# Side-chain changes in a nanobody designed against a LexA repressor DNA-binding domain-containing protein

The target is a LexA repressor DNA-binding domain-containing protein.

Target sequence: MDINYKIIDTQRIIDYITSFPKGVSVEEIIQNSGADKLRVYPALFELEQSGFLEVLKREELGAPIMVRKRIH

Starting nanobody (numbered sequentially, not by an antibody scheme): QVQLVESGGGLVQAGGSLRLSCAASRSDVTVLLMGWYRQAPGKQRELVADIQGSGRANYADSVKGRFTIARDNAKNTAYLQMNSLKPEDTAVYYCNAVVLLGRVLDLWGQGTQVTVSS

Computed backbone of the complex, before any changes:
Amino acid sequence: MDINYKIIDTQRIIDYITSFPKGVSVEEIIQNSGADKLRVYPALFELEQSGFLEVLKREELGAPIMVRKRIH
Amino acid sequence: QVQLVESGGGLVQAGGSLRLSCAASRSDVTVLLMGWYRQAPGKQRELVADIQGSGRANYADSVKGRFTIARDNAKNTAYLQMNSLKPEDTAVYYCNAVVLLGRVLDLWGQGTQVTVSS
């Protein structure tokens, strides 16, 4: 079985976000999702671009602080 | 291009059962999440159930014990078995899937009407 760490980490982040429909902090995702911390921000960017999540709060320089699954 | 193919739904008397299906139109995607949301007239769309790529399922409290979600990974298909249906379950049910096909895609179906008569 091939292991693709992008798939695994993206799945862990999705799973964590969907468990908390009101929203979660990026710090919680880093600490609790099981995803590699260096892959969290790139994965969140890709998930935002896909329409999966929306950013509820950002730092001054634009990095997300809180996110939740977008429901259309 | 990837689309979700939805089936099932319809009109059923209270206490009855329905089974919804949702399949990705391509077999070469990796499915990370599949599930259903529902929306009744005048209400916000709400999660009903989802199933993770790992096989772990989550359910809304209102459907626990009555609905079961399962997936067939070989067919990239999820099934929602809806038992003991109540008039309150009446809604349009939308399939949602998150897949990888080069990049992440968040796909939504067109919706299937479920009507439960008393």
């Amino acid at each position: 079985m091939d292991i693709n760490y992008k798939i695994i980490d993206t799945q862990r982040i999705i799973d964590y976000i969907t468990s908390f429909p009101k929203g979660v902090s990026v710090e919680e995702i880093i600490q609790n999702s099981g995803a590699d911390k260096l892959r969290v921000y790139p994965a969140l960017f890709e998930l935002e671009q896909s329409g999966f999540l929306e950013v509820l709060k950002r730092e001054e320089l634009g990095a997300p602080i809180m996110v939740r699954k977008r429901i259309h | 291009q990837v689309q979700l193919v939805e089936s099932g739904g319809g009109l059923v008397q209270a206490g009855g059962s329905l089974r919804l299906s949702c399949a990705a139109s391509r077999s070469d995607v990796t499915v990370l999440l599949m599930g259903w949301y529902r929306q009744a007239p005048g209400k916000q769309r709400e999660l009903v159930a989802d199933i993770q790529g790992s096989g772990r399922a989550n359910y809304a409290d209102s459907v626990k014990g009555r609905f079961t979600i399962a997936r067939d990974n070989a067919k990239n298909t999820a099934y929602l078995q809806m038992n003991s249906l109540k008039p309150e379950d009446t809604a349009v049910y939308y399939c949602n899937a998150v897949v990888l096909l080069g990049r992440v895609l968040d796909l939504w179906g067109q919706g299937t009407q479920v009507t439960v008569s008393s």

All structures and effects on binding described here are computed predictions, not measurements.

## The CDR3 loop and the CDR2 edge

The first mutant combines Arg103→Asn and Leu105→Pro in CDR3 and is predicted to be very harmful relative to the starting design. Originally, Arg103 only grazes target Glu46, and Leu105 only grazes target Ser50. The mutant cannot be placed reliably on the target, so its contacts are unknown. Proline may distort the loop, although the two changes are not tested apart.

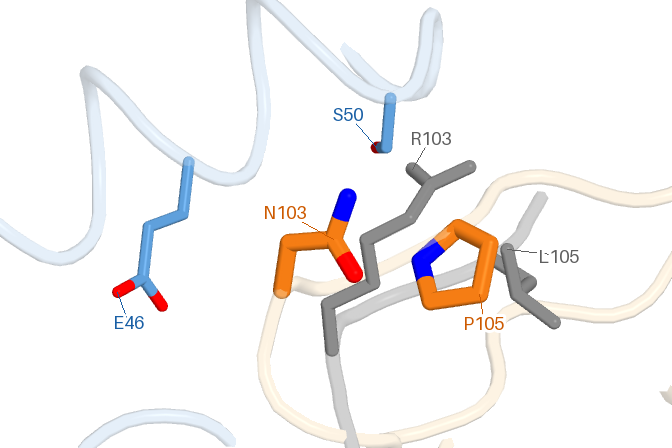
Leu105→Pro and Arg103→Asn near target Glu46 and Ser50, with old side chains in gray, new ones in orange and target residues in blue. Dashes in these pictures mark polar contacts in a single prediction; only those that persist from model to model count as bonds in the text.

Gln52→Arg, in CDR2 of the starting design, is predicted to boost binding. Glutamine rests against target Asp15, and arginine keeps this contact while reaching along the helix to hydrogen-bond with target Thr18. A long, positively charged hydrogen-bond donor plausibly suits this polar, acidic patch. Although binder Leu32 loses touch with target Thr10, the mutant becomes the current lead.

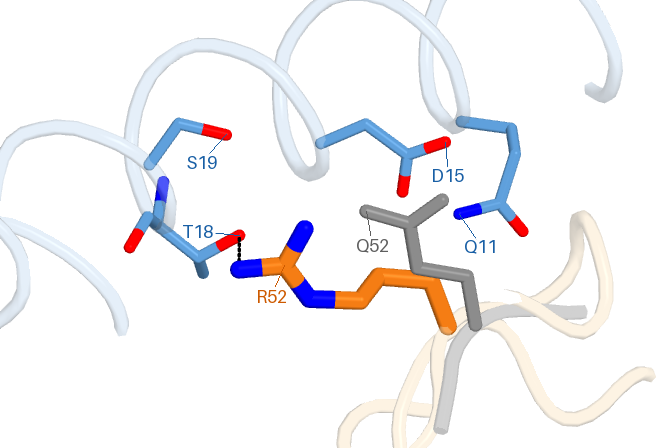
Gln52→Arg beside target Gln11, Asp15, Thr18 and Ser19.

Pairing Arg52→Tyr with Gly102→Asn in CDR3 is predicted to diminish binding sharply. Tyrosine still touches target Thr18 but gives up the hydrogen bond and the Asp15 contact, while Asn102, like glycine, only brushes target Lys6. Binder Arg56 gains a salt bridge to Asp15, but the framework loses contact with target Ile71, and binder Asn96 loses its hydrogen bond to target Lys69. Either change could be responsible.

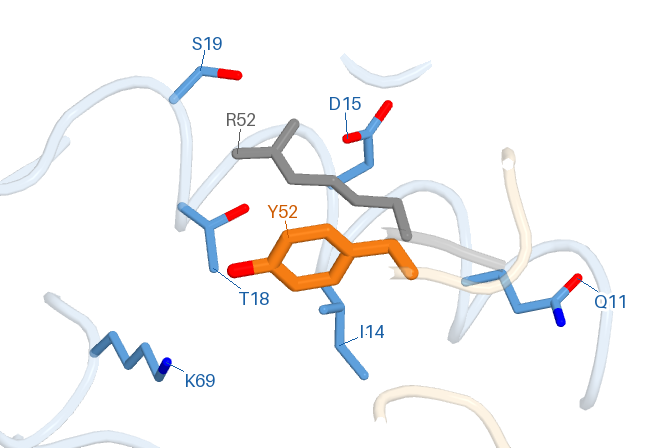
Arg52→Tyr with target residues including Ile14, Asp15, Thr18 and Ser19.

Ser54→His in CDR2, together with Arg103→Ile, is predicted to be helpful. Serine only skims target Gln11 and Asp15, whereas the larger histidine ring settles against Gln11. Ile103 stays peripheral, near target Lys6 and Glu46. Binder Leu32 also gains contact with target Thr10 and Gln11, and binder Leu100 with Lys6, suggesting a closer fit along the helix. Neither change can be credited alone, and both enter the current lead alongside Arg52.

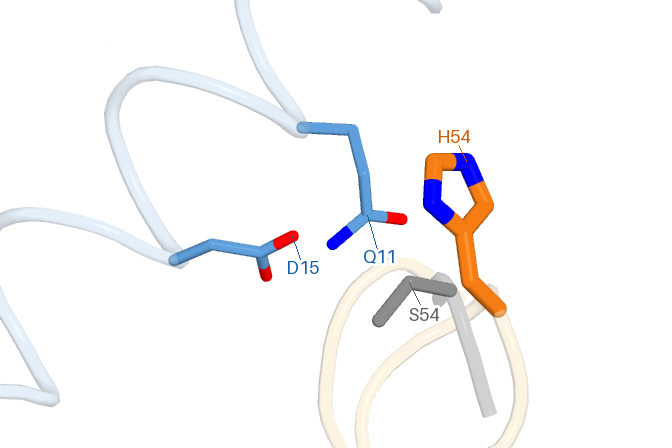
Ser54→His next to target Gln11 and Asp15.

A mutant carrying Arg52→Thr and Ile103→Val is predicted to diminish binding. Threonine touches target Asp15 but lacks arginine's hydrogen bond to target Thr18, probably because it is too short. Val103 keeps only a glancing contact with target Glu46. A new contact between binder Leu33 and Thr18 does not appear to compensate.

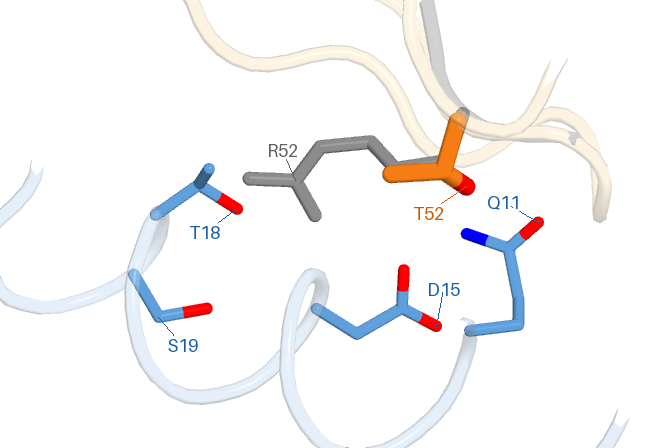
Arg52→Thr facing target Gln11, Asp15, Thr18 and Ser19.

## The surfaces around target Gln11 and Ser50

Leu32→Ile in CDR1 with Asp106→His in CDR3 is predicted to be severely harmful. In the current lead, Leu32 nestles among target Thr10, Gln11 and Ile14 and makes a backbone hydrogen bond to Gln11. Asp106 lies against target Ser50, Gly51 and Phe52. No dependable complex emerges for the mutant. Branching near the backbone at 32 or a ring at 106 might spoil these fits.

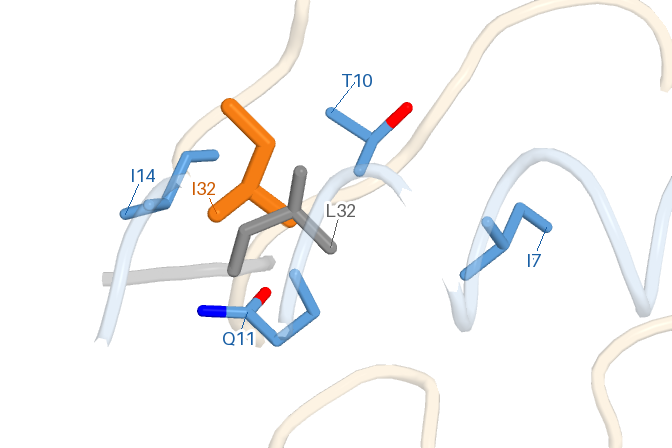
Leu32→Ile among target Ile7, Thr10, Gln11 and Ile14.

On its own, Arg52→Ile is predicted to be harmful. Isoleucine meets target Asp15, but its nonpolar side chain cannot hydrogen-bond to target Thr18. Binder Leu32 and His54 also lose their packing against target Gln11, and binder Leu100 leaves target Lys6. These losses seem to outweigh new polar links from binder Tyr37 to target Lys69 and from binder Arg56 to Asp15.

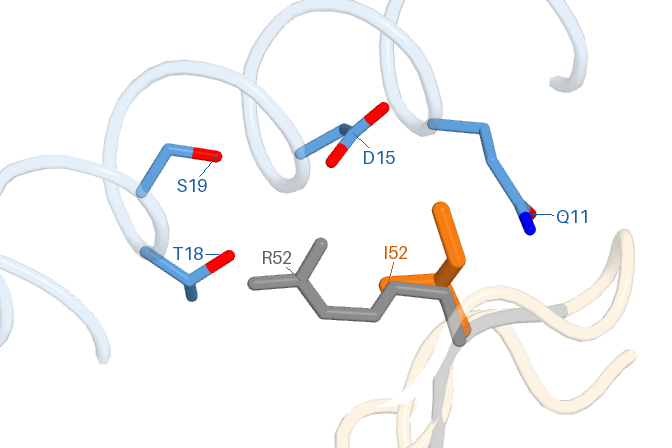
Arg52→Ile alongside target Gln11, Asp15, Thr18 and Ser19.

Together, His54→Thr and the CDR3 change Val104→Asn are predicted to diminish binding greatly. Thr54 fails to keep histidine's contact with target Gln11. Val104 sits against target Glu46, Leu47 and Ser50, with a backbone hydrogen bond to Glu46. Asparagine also hydrogen-bonds to Glu46 but stays in close contact only with Leu47. A polar amide may suit this partly hydrophobic site poorly, though its share of the loss is uncertain.

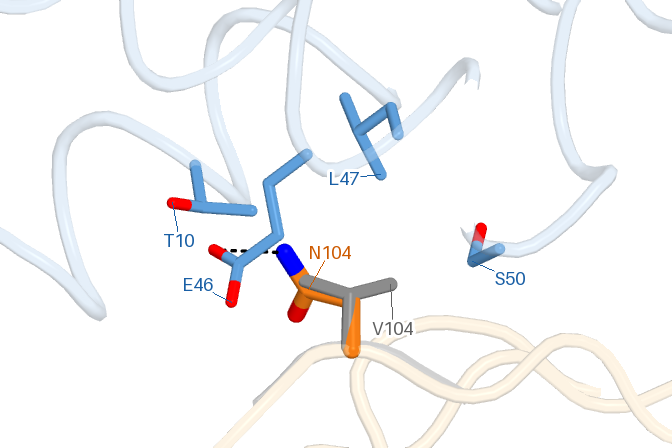
Val104→Asn with target Thr10, Glu46, Leu47 and Ser50.

Restoring the starting CDR2 through Arg52→Gln and His54→Ser is predicted to be harmful. Glutamine returns to target Asp15 without bonding to Thr18, serine lets go of target Gln11, and binder Asp106 slips from target Ser50. Because Ile103 is still present, it evidently cannot account for the current lead's advantage by itself.

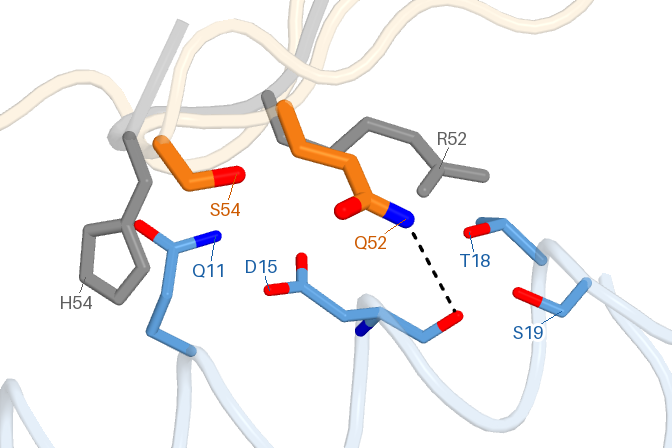
Arg52→Gln and His54→Ser opposite target Gln11, Asp15, Thr18 and Ser19.

The combination of Arg52→Phe and Leu105→Ile is predicted to diminish binding. The new ring spreads over target Gln11, Ile14 and Asp15 but offers no hydrogen bond to Thr18. Ile105 loses leucine's faint contact with target Ser50, and binder Arg56 again pairs with Asp15. Broader packing at 52 may be a poor substitute for polar reach, although Ile105 could also contribute.

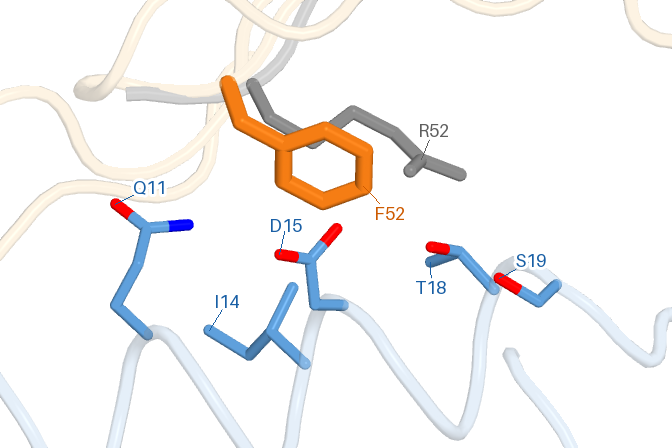
Arg52→Phe with target Gln11, Ile14, Asp15, Thr18 and Ser19.

The single change Val104→Arg is predicted to be highly harmful. Valine fits compactly against target Glu46, Leu47 and Ser50, whereas the mutant has no trustworthy bound arrangement. Despite the nearby negative charge of Glu46, the site probably lacks room for a long, charged side chain.

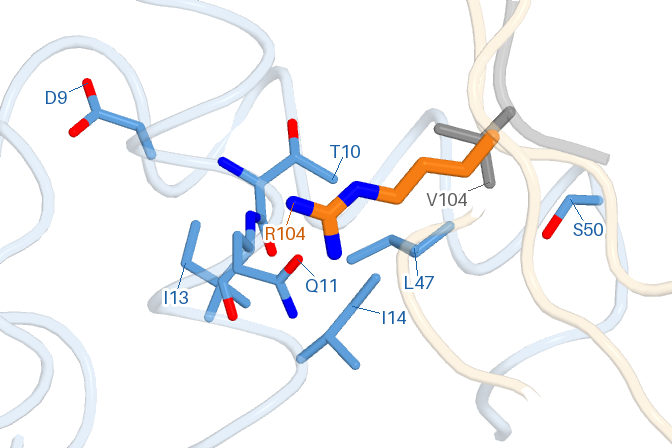
Val104→Arg, laid onto the earlier design's pose, near target Thr10, Ile14, Leu47 and Ser50.

Asp106→Leu is predicted to diminish binding. Leucine retains target Ser50 and Gly51 but loses target Phe52. Binder Tyr37 and Asp50 gain polar links to target Lys69, and binder Arg52 forms a salt bridge with target Asp15. However, binder Leu33 parts from target Ile14, and binder Tyr37 and Arg45 from target Ile71. The nanobody seems to shift, making an unfavorable trade of hydrophobic packing for polar contacts.

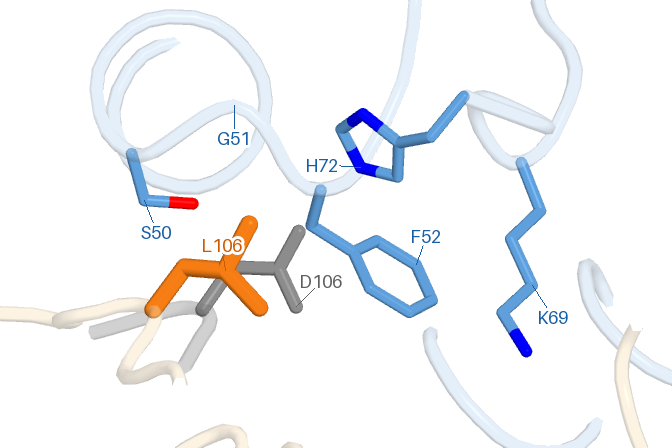
Asp106→Leu beside target Ser50, Gly51, Phe52, Lys69 and His72.

## CDR1 and its neighboring loops

Leu33→Gly in CDR1, combined with Gly102→Pro, is predicted to boost binding. The local contacts do not explain this: Leu33 touches target Ile14 and Gly102 makes a backbone hydrogen bond to target Lys6, while neither replacement holds a lasting contact.

Elsewhere, the backbone hydrogen bond to target Gln11 passes from binder Leu32 to Val31, and Leu32 reaches target Ile7. Binder Arg52 switches its hydrogen bond from target Thr18 to Ser19, and binder His54 leaves Gln11. Glycine may let CDR1 resettle while proline stiffens CDR3, but their effects are not separated. Both changes join the current lead.

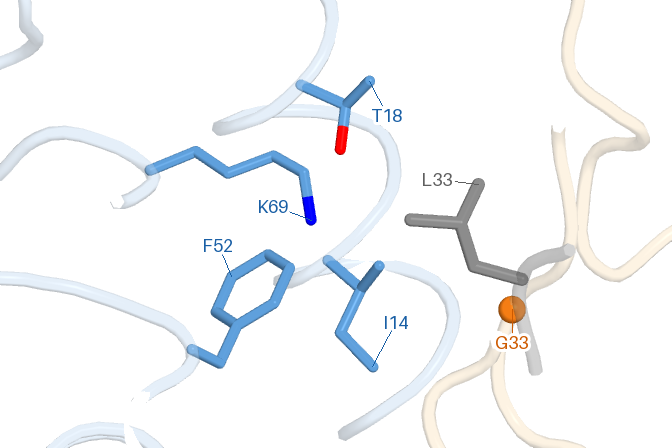
Leu33→Gly near target Ile14, Thr18, Phe52 and Lys69.

His54→Thr with Val99→Ile in CDR3 is predicted to be very harmful. Neither original residue steadily touches the target in the current lead. Ile99 does not either, and Thr54 only grazes target Asp15. The backbone hydrogen bond from binder Val31 to target Gln11 disappears, suggesting an indirect effect on loop shape.

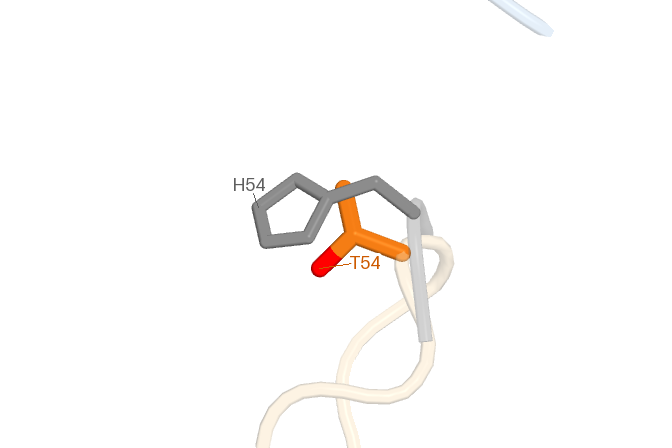
His54→Thr, with no target residue close enough to be drawn.

Introducing Leu32→Arg and Asp106→Phe is predicted to diminish binding drastically. Leu32 now lies against target Ile7, Thr10, Gln11 and Ile14, and Asp106 against target Ser50, Gly51 and Phe52. The mutant's position on the target cannot be established. A charge on the largely nonpolar helix face, extra bulk at 106, or both may be the cause.

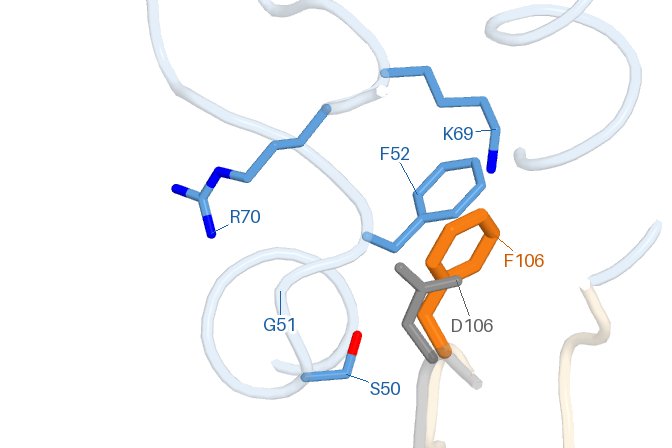
Asp106→Phe, laid onto the earlier design's pose, with target Ser50, Gly51, Phe52, Lys69 and Arg70.

Made alone, His54→Thr is predicted to be harmful. Threonine again skims target Asp15, and binder Val31 again loses its hydrogen bond to target Gln11, although binder Leu100 gains contact with target Ile7. Histidine may therefore support CDR1 indirectly. The larger loss when Val99→Ile is also present suggests that Ile99 carries an additional cost.

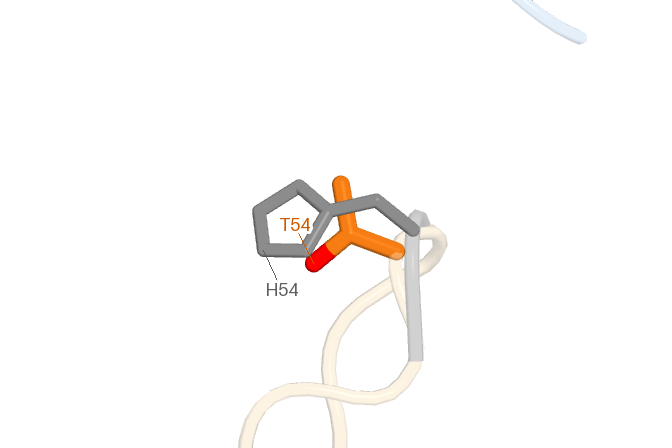
His54→Thr in close-up, without any target residue near enough to show.

## The interface as a whole

The best design carries Leu33→Gly, Gln52→Arg, Ser54→His, Gly102→Pro and Arg103→Ile. Its interface is modelled with confidence, and it is predicted to bind far better than the starting nanobody.

Final sequence: QVQLVESGGGLVQAGGSLRLSCAASRSDVTVLGMGWYRQAPGKQRELVADIRGHGRANYADSVKGRFTIARDNAKNTAYLQMNSLKPEDTAVYYCNAVVLLPIVLDLWGQGTQVTVSS

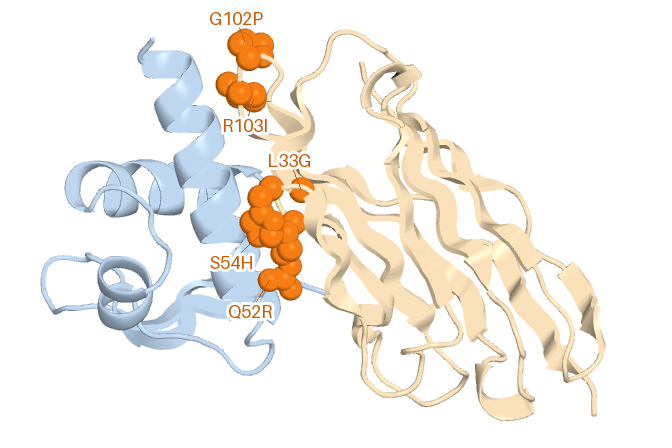
The whole final complex, with the target in pale blue, the binder in pale orange and side chains that differ from the start as orange spheres.

Along the target helix from Ile7 to Ser19, the predictions favor leucine at binder position 32 against the nonpolar face, with a CDR1 backbone hydrogen bond to target Gln11. At the polar end they favor a long hydrogen-bond donor, binder Arg52. Mutants with glutamine, threonine, isoleucine or an aromatic residue there all fare worse, though several carry a second change. Histidine is preferred to threonine at binder position 54, even without direct contact.

Around target Glu46 to Phe52, the predictions favor compact binder side chains: nonpolar Val104 and small, polar Asp106. The unvaried binder residues Val98, Asn96, Tyr37, Arg45 and Trp108 extend the modelled interface over target Ile14, Phe52 and the C-terminal segment.

The predictions argue against arginine at binder position 104, larger side chains at 106 and, less certainly, replacing Leu32 or placing proline at 105. They leave more freedom at positions 33, 102 and 103, and they do not favor extra salt bridges that come at the expense of existing packing.